Substitutions in a nanobody against LSm6

The target is the U6 snRNA-associated Sm-like protein LSm6 from Euacanthomorphacea, and the binder is a 116-residue nanobody. Nothing here is measured at the bench: all structures and effects on binding are model predictions.

Target sequence: MSLRKQTPSDFLKQIIGRPVVVKLNSGVDYRGVLACLDGYMNIAIEQTEEYVNGQLKNKYGDAFLRGNNVLYISTQKRKV

Starting design: QVQLVESGGGLVQPGGRLRLSCAASGFTFSSNYMQWYRQSPGTERELVAAINKSGSTTDYGDSVKGRFTISRDNAKTTVYLEMNSLKPEDTATYYCSATIRANQYWGRGTQVTVSS

A model of the two together, with the target as the first chain:
């Protein structure tokens, strides 16, 4: 485990390929596998599910989200 | 070694069209998302368009939606940007980009100038 302090960009790069929850400023959640992150926090998610108030509203394949609409990104536990 | 080489830029009149190409090499092209960015002097680089691995899903910047089309040919390892109804505001250096194993790679850019 690295002991150096990570920047937010360094942390997000380490989670590419892992299940994530992306919370938008609108309050909507997107859940899926983080596939791509650019240096401007624009992201791509695979196997995407849209949640509103904890309820699944839509399923998408790949989705692109603009960084200025993202409140935070967190990892989620592995789905089985 | 990752290489991205843009071409197809030039001078065009307002309302005109151009098609940009980005030849890619040094990585598994079909396994990676591709993007186009642009930058005008004195501004930050902005996302123009993005495309997934197969080419089935795309995204566009608000100012170009409906006018620009990103596409890819995985057999030729090339990504394209077709630009229609060009405006002076589209004048910029256009960059092809890929994010590979959490690192972002850039081409050298191609200049597009929209002017009468």
């Amino acid at each position: 485990m690295s002991l150096r302090k990570q920047t937010p960009s360094d942390f997000l790069k380490q989670i590419i390929g892992r299940p994530v929850v992306v919370k938008l400023n609108s309050g909507v959640d997107y859940r899926g596998v983080l596939a791509c992150l650019d240096g401007y926090m624009n992201i791509a998610i695979e196997q995407t599910e849209e949640y509103v108030n904890g309820q699944l509203k839509n399923k998408y394949g790949d989705a692109f989200l603009r960084g200025n609409n993202v409140l935070y990104i967190s990892t989620q536990k592995r789905k089985v | 070694q990752v290489q991205l080489v843009e071409s197809g830029g030039g001078l065009v009149q307002p309302g005109g069209r151009l098609r940009l190409s980005c030849a890619a090499s040094g990585f598994t092209f079909s396994s990676n998302y591709m993007q186009w960015y642009r930058q005008s002097p004195g501004t930050e680089r902005e996302l123009v368009a993005a495309i997934n691995k197969s080419g089935s899903t795309t995204d566009y910047g608000d100012s170009v939606k409906g006018r620009f089309t990103i596409s890819r040919d995985n057999a030729k390892t090339t990504v394209y940007l077709e630009m229609n109804s060009l405006k002076p505001e589209d004048t910029a250096t256009y960059y092809c980009s890929a994010t590979i194993r959490a690192n972002q790679y850039w081409g050298r850019g191609t200049q597009v100038t929209v002017s009468s």

Numbering runs sequentially along each chain, without an antibody scheme. The starting design sits against the target's strands. Its CDR1 residue Y33 lies across target A35, C36, A44, E46 and F64, while CDR2 gathers around target F64 and forms salt bridges to E46 and R66. Framework Y37 hydrogen-bonds to target D38, and CDR3 reaches target C36, D38 and the helical K13. Each mutant is made from and compared with the parent, the best design so far.

The first mutant changes A to Y at position 102, in CDR3, and is predicted to leave the complex about as stable as before. Alanine touches target K13; tyrosine also reaches I16, while binder D62 loses its salt bridge to target R66. The extra bulk brings no net gain, and alanine stays.

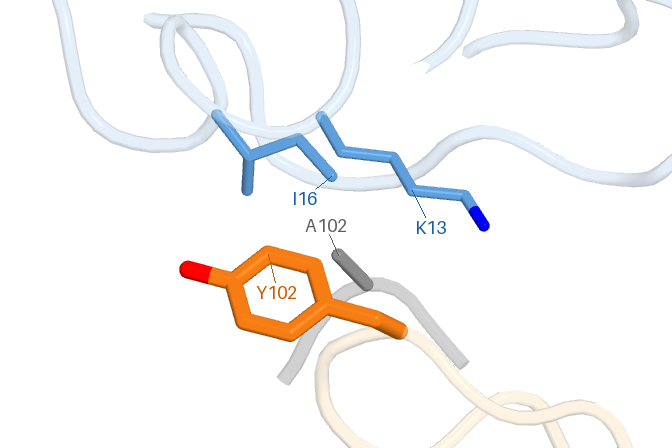
A to Y at 102 beside target K13 and I16, with the old side chain gray, the new one orange and target residues blue. The close-ups each come from a single predicted structure, whose polar contacts are dashed; the description keeps to bonds found in a majority of the models.

With Y to D at position 33, the binder is expected to bind far less tightly. Tyrosine covers a largely nonpolar patch and hydrogen-bonds to target E46 and D62. The mutant cannot be placed reliably, but aspartate presumably uncovers the patch and repels both acids. Tyrosine is kept.

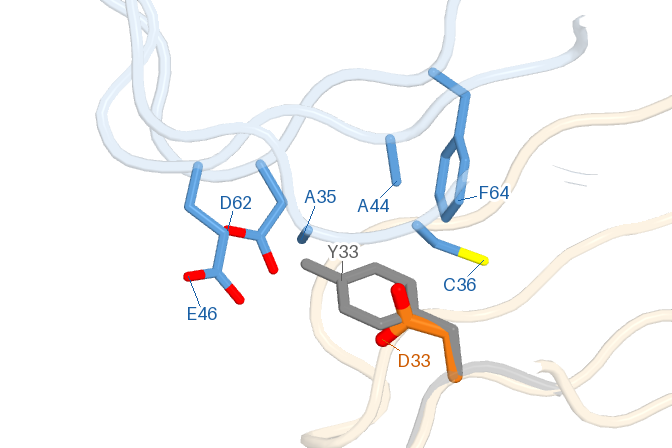
Y to D at 33, overlaid on the parent's pose, with target A35, C36, A44, E46, D62 and F64.

By the model's reckoning, D to S at position 59, in CDR2, gives about as good a binder as the parent. Serine keeps the contact with target F64 but gives up the salt bridge to R66, which suggests that this charge pair contributes little. The parent is unchanged.

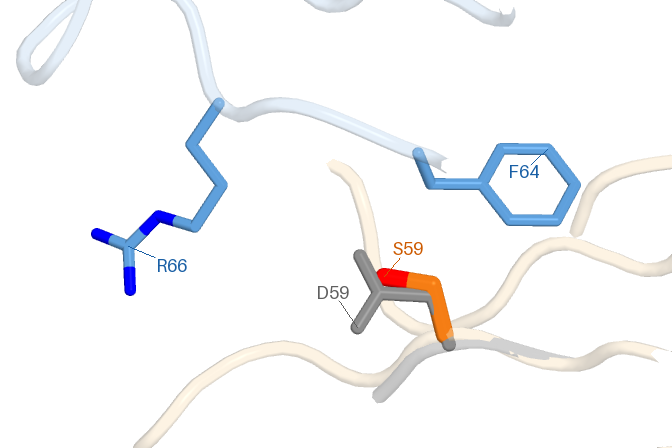
D to S at 59 with target F64 and R66.

Changing T to L at position 99, in CDR3, stabilizes the modelled complex. Threonine meets only target C36, whereas leucine extends along C36, L37 and D38, plausibly burying more of the strand. Binder Q35 also gains a hydrogen bond to target D38, although framework Y37 and L47 lose some packing. This mutant becomes the parent.

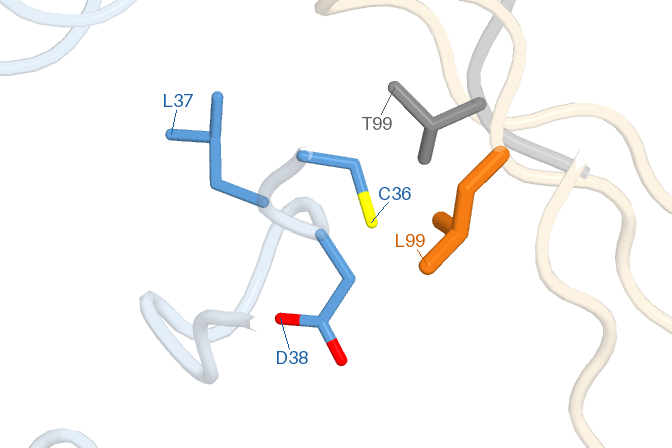
T to L at 99 with target C36, L37 and D38.

With D to E at position 59 and L to G at position 99, predicted binding is much weaker. Glutamate preserves the salt bridge to target R66. Glycine only grazes target C36, and binder Q35 loses its hold on target D38. The missing leucine is the likelier cause, though the pair is not separated. Neither is kept.

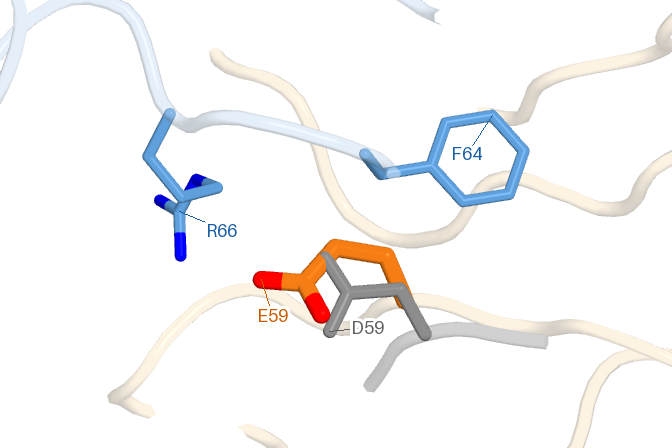
D to E at 59 with target F64 and R66.

The model rates the mutant combining Y to F at position 33 and Q to F at position 35, both in CDR1, a stronger binder than the parent. F33 covers the same patch without tyrosine's hydrogen bonds to target E46 and D62. F35 trades glutamine's hydrogen bond to target D38 for packing against C36. Framework Y37, E44 and L47 gain packing on target D38, Y40 and N42, respectively, while binder Q104 loosens. More nonpolar burial may outweigh the lost hydrogen bonds, but neither substitution can be credited alone. Both carry forward.

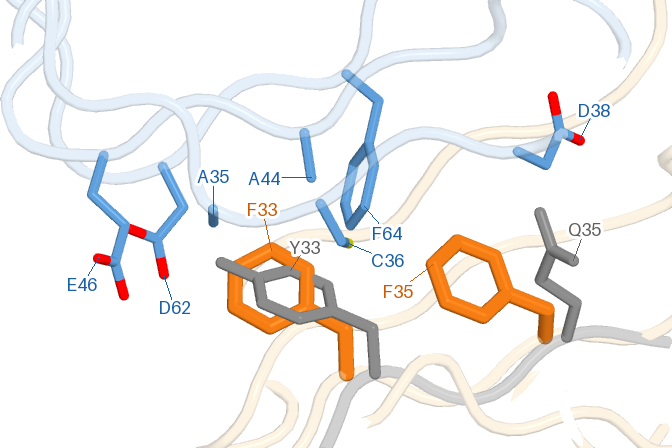
Y to F at 33 and Q to F at 35 with target A35, C36, D38, A44, E46, D62 and F64.

Substituting Q to S at position 104, in CDR3, is computed to destabilize the complex. Glutamine just brushes target D38 and G39, and serine makes no lasting contact. Binder Y37, E44 and L99 also lose packing, so glutamine may help seat this side of the interface. It stays.

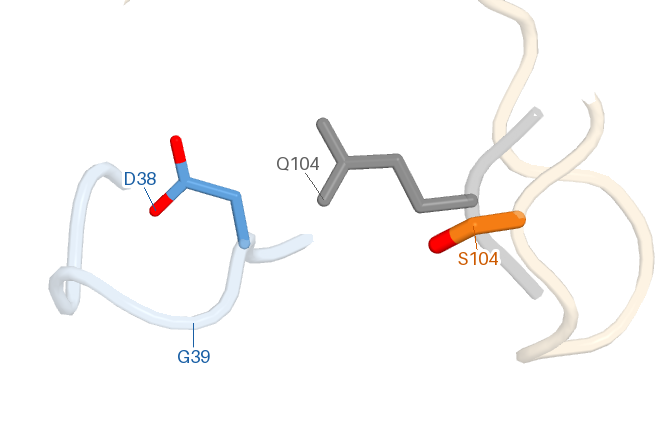
Q to S at 104 with target D38 and G39.

With A to V at position 50, in CDR2, much looser binding is expected. Both side chains rest on target F64, but binder T57 loses target D62, and framework Y37 replaces E44 against target Y40. The branched valine probably crowds a space sized for a methyl group. Alanine remains.

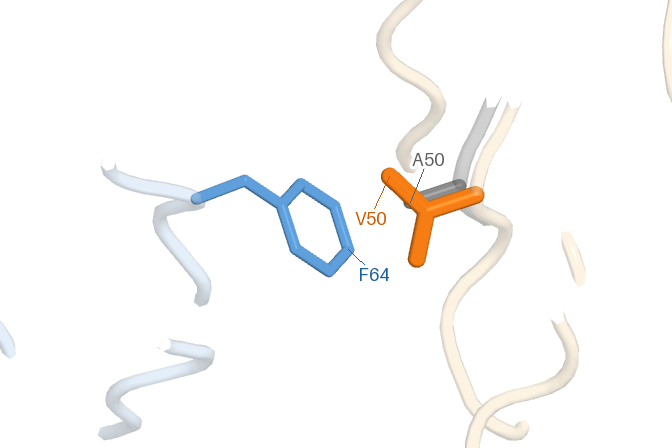
A to V at 50 against target F64.

The A to V mutant at position 102 is, in the model, a match for the parent. Valine touches target K13 just as alanine does. Together with the earlier tyrosine, this suggests a roomy edge that is indifferent to size. The substitution is not adopted.

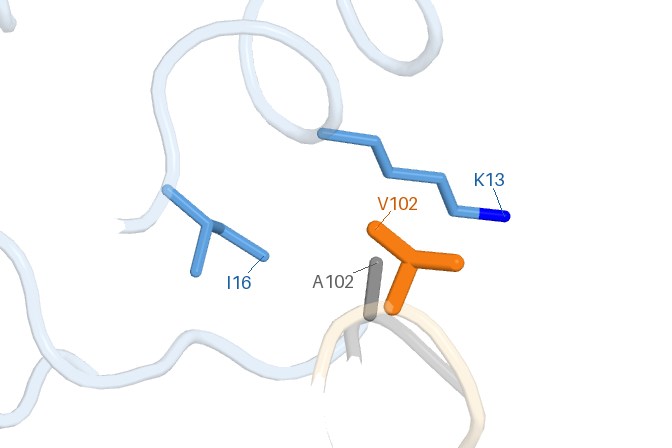
A to V at 102 with target K13 and I16.

Exchanging N to Y at position 52, in CDR2, strongly destabilizes the predicted complex. Asparagine lies against target D62 and hydrogen-bonds to it. No dependable pose emerges for tyrosine, whose ring may be too large to fit there and keep that bond. Asparagine is retained.

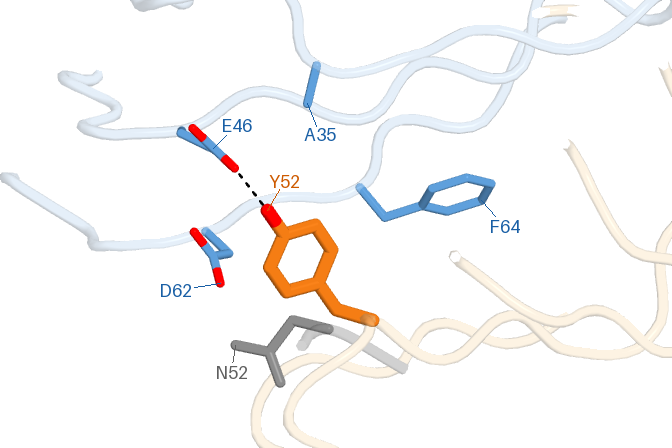
N to Y at 52 with target A35, E46, D62 and F64.

With T to N at position 58, also in CDR2, the binder is expected to hold less tightly. Either residue only skims target F64, and framework Y37 again takes over from E44 at target Y40. These contacts do not explain the decline. Threonine stays.

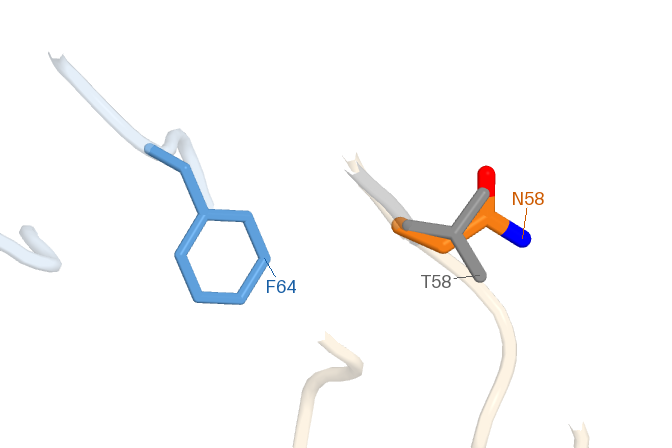
T to N at 58 near target F64.

Pairing I to P at position 51 with K to R at position 53 makes a far weaker binder by the model's estimate. Arginine keeps lysine's salt bridge to target E46 and adds one to D62, while proline loses isoleucine's faint contact with target F64. Binder F33 slips off target F64, and F35 moves from C36 onto it. Proline may distort the backbone leading into CDR2, but the two effects cannot be told apart. Both are dropped.

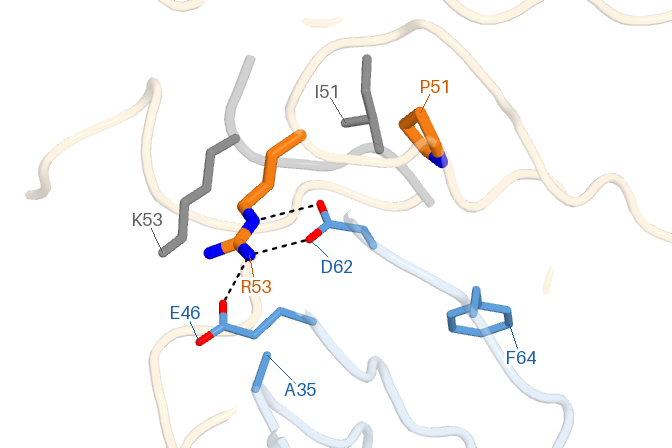
I to P at 51 and K to R at 53 with target A35, E46, D62 and F64.

The computed effect of F to M at position 33 is a large loss of stability. Phenylalanine spans the patch from target A35 to F64; with methionine the pose is uncertain. Since aspartate also fares badly, the site seems to need a flat aromatic ring, beyond simple hydrophobicity. F33 remains.

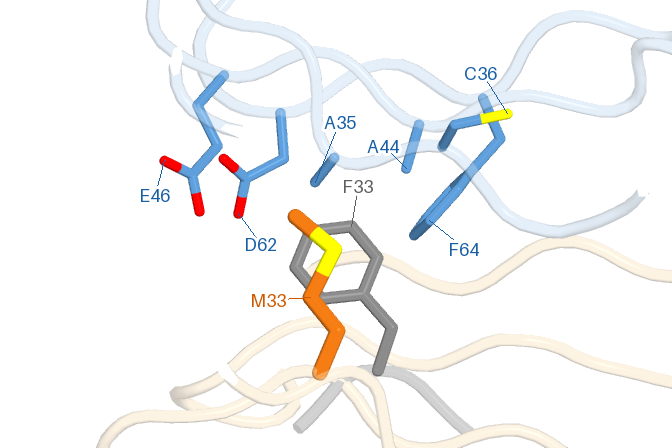
F to M at 33 with target A35, C36, A44, E46, D62 and F64.

With F to Y at position 33 and N to T at position 103, weaker binding is predicted. Tyrosine restores the hydrogen bonds to target E46 and D62, while binder E44 leaves target Y40. CDR3 position 103 has no persistent contact with either residue. The hydroxyl may not repay the cost of shedding water, though an indirect effect of threonine is possible. The parent stands.

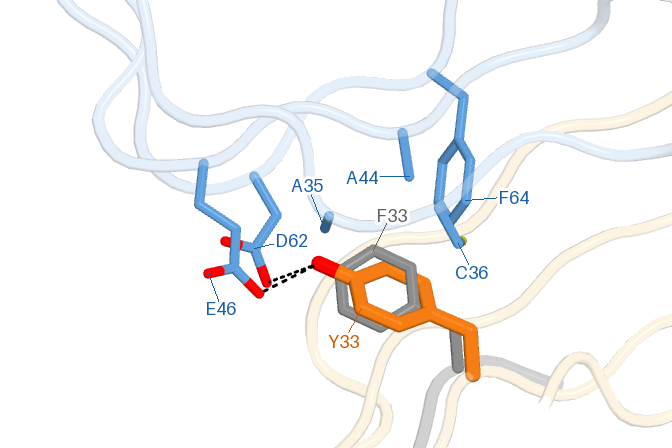
F to Y at 33 with target A35, C36, A44, E46, D62 and F64.

By the model's account, L to F at position 99 yields a stronger binder than the parent. The ring lies on target C36, L37 and D38, as leucine does, and probably covers them more fully. Binder F35 now reaches target F64 and A102 meets target I16, though T57 loses target D62. This mutant is the new parent.

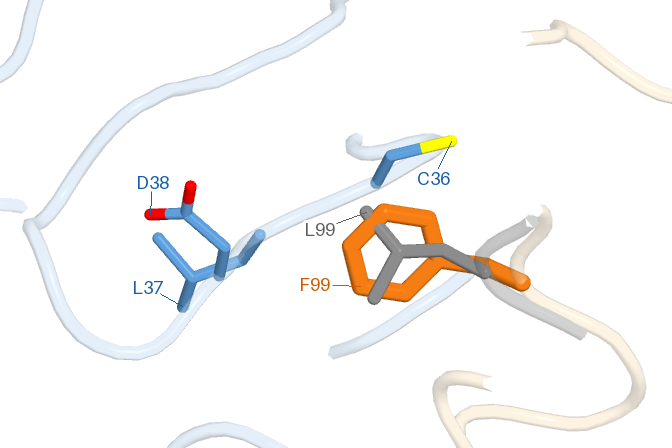
L to F at 99 with target C36, L37 and D38.

Changing F to R at position 99 greatly destabilizes the modelled complex. Arginine still contacts target C36 and L37 and hydrogen-bonds to the L37 backbone, but it leaves D38 and brings a positive charge close to target K13. Binder F35 loses target F64, and L47 loses R66. Repulsion and the missing ring probably both contribute. Phenylalanine is kept.

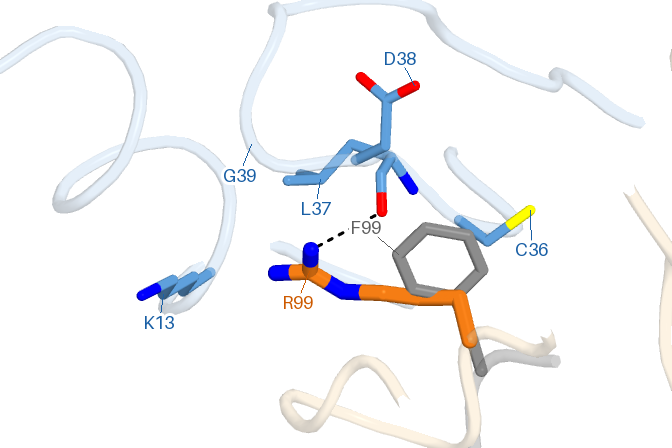
F to R at 99 with target K13, C36, L37, D38 and G39.

The best design carries Y to F at 33, Q to F at 35 and T to F at 99. It is predicted to bind far better than the starting design, with a confidently modelled interface.

Final design: QVQLVESGGGLVQPGGRLRLSCAASGFTFSSNFMFWYRQSPGTERELVAAINKSGSTTDYGDSVKGRFTISRDNAKTTVYLEMNSLKPEDTATYYCSAFIRANQYWGRGTQVTVSS

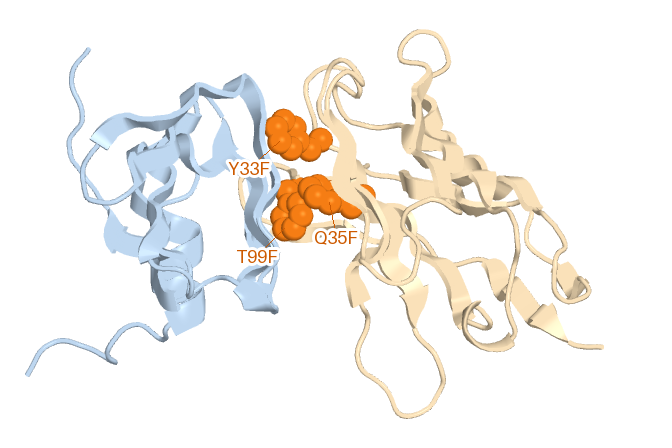
The final complex, target pale blue and binder pale orange, with side chains that differ from the start as orange spheres.

Against this target, the predictions favor nonpolar cover over the strand surface around C36 and F64. Binder position 33 needs an aromatic ring, and the best design pairs phenylalanine there with another at 35. Position 99 prefers a large hydrophobic side chain along target C36 to D38, with phenylalanine ahead of leucine and leucine ahead of threonine. CDR2 does best with a small alanine at 50 against target F64 and a compact asparagine at 52 bonding to target D62. Binder Y37 and K53 supply polar contacts to target D38 and E46, and Q104 and T58 are worth keeping despite their light contact. Position 102 tolerates larger side chains, and the salt bridge from 59 appears dispensable. The predictions argue against aspartate or methionine at 33, added bulk at 50 or 52, positive charge at 99 near target K13 and, less certainly, glycine at 99 or proline at 51.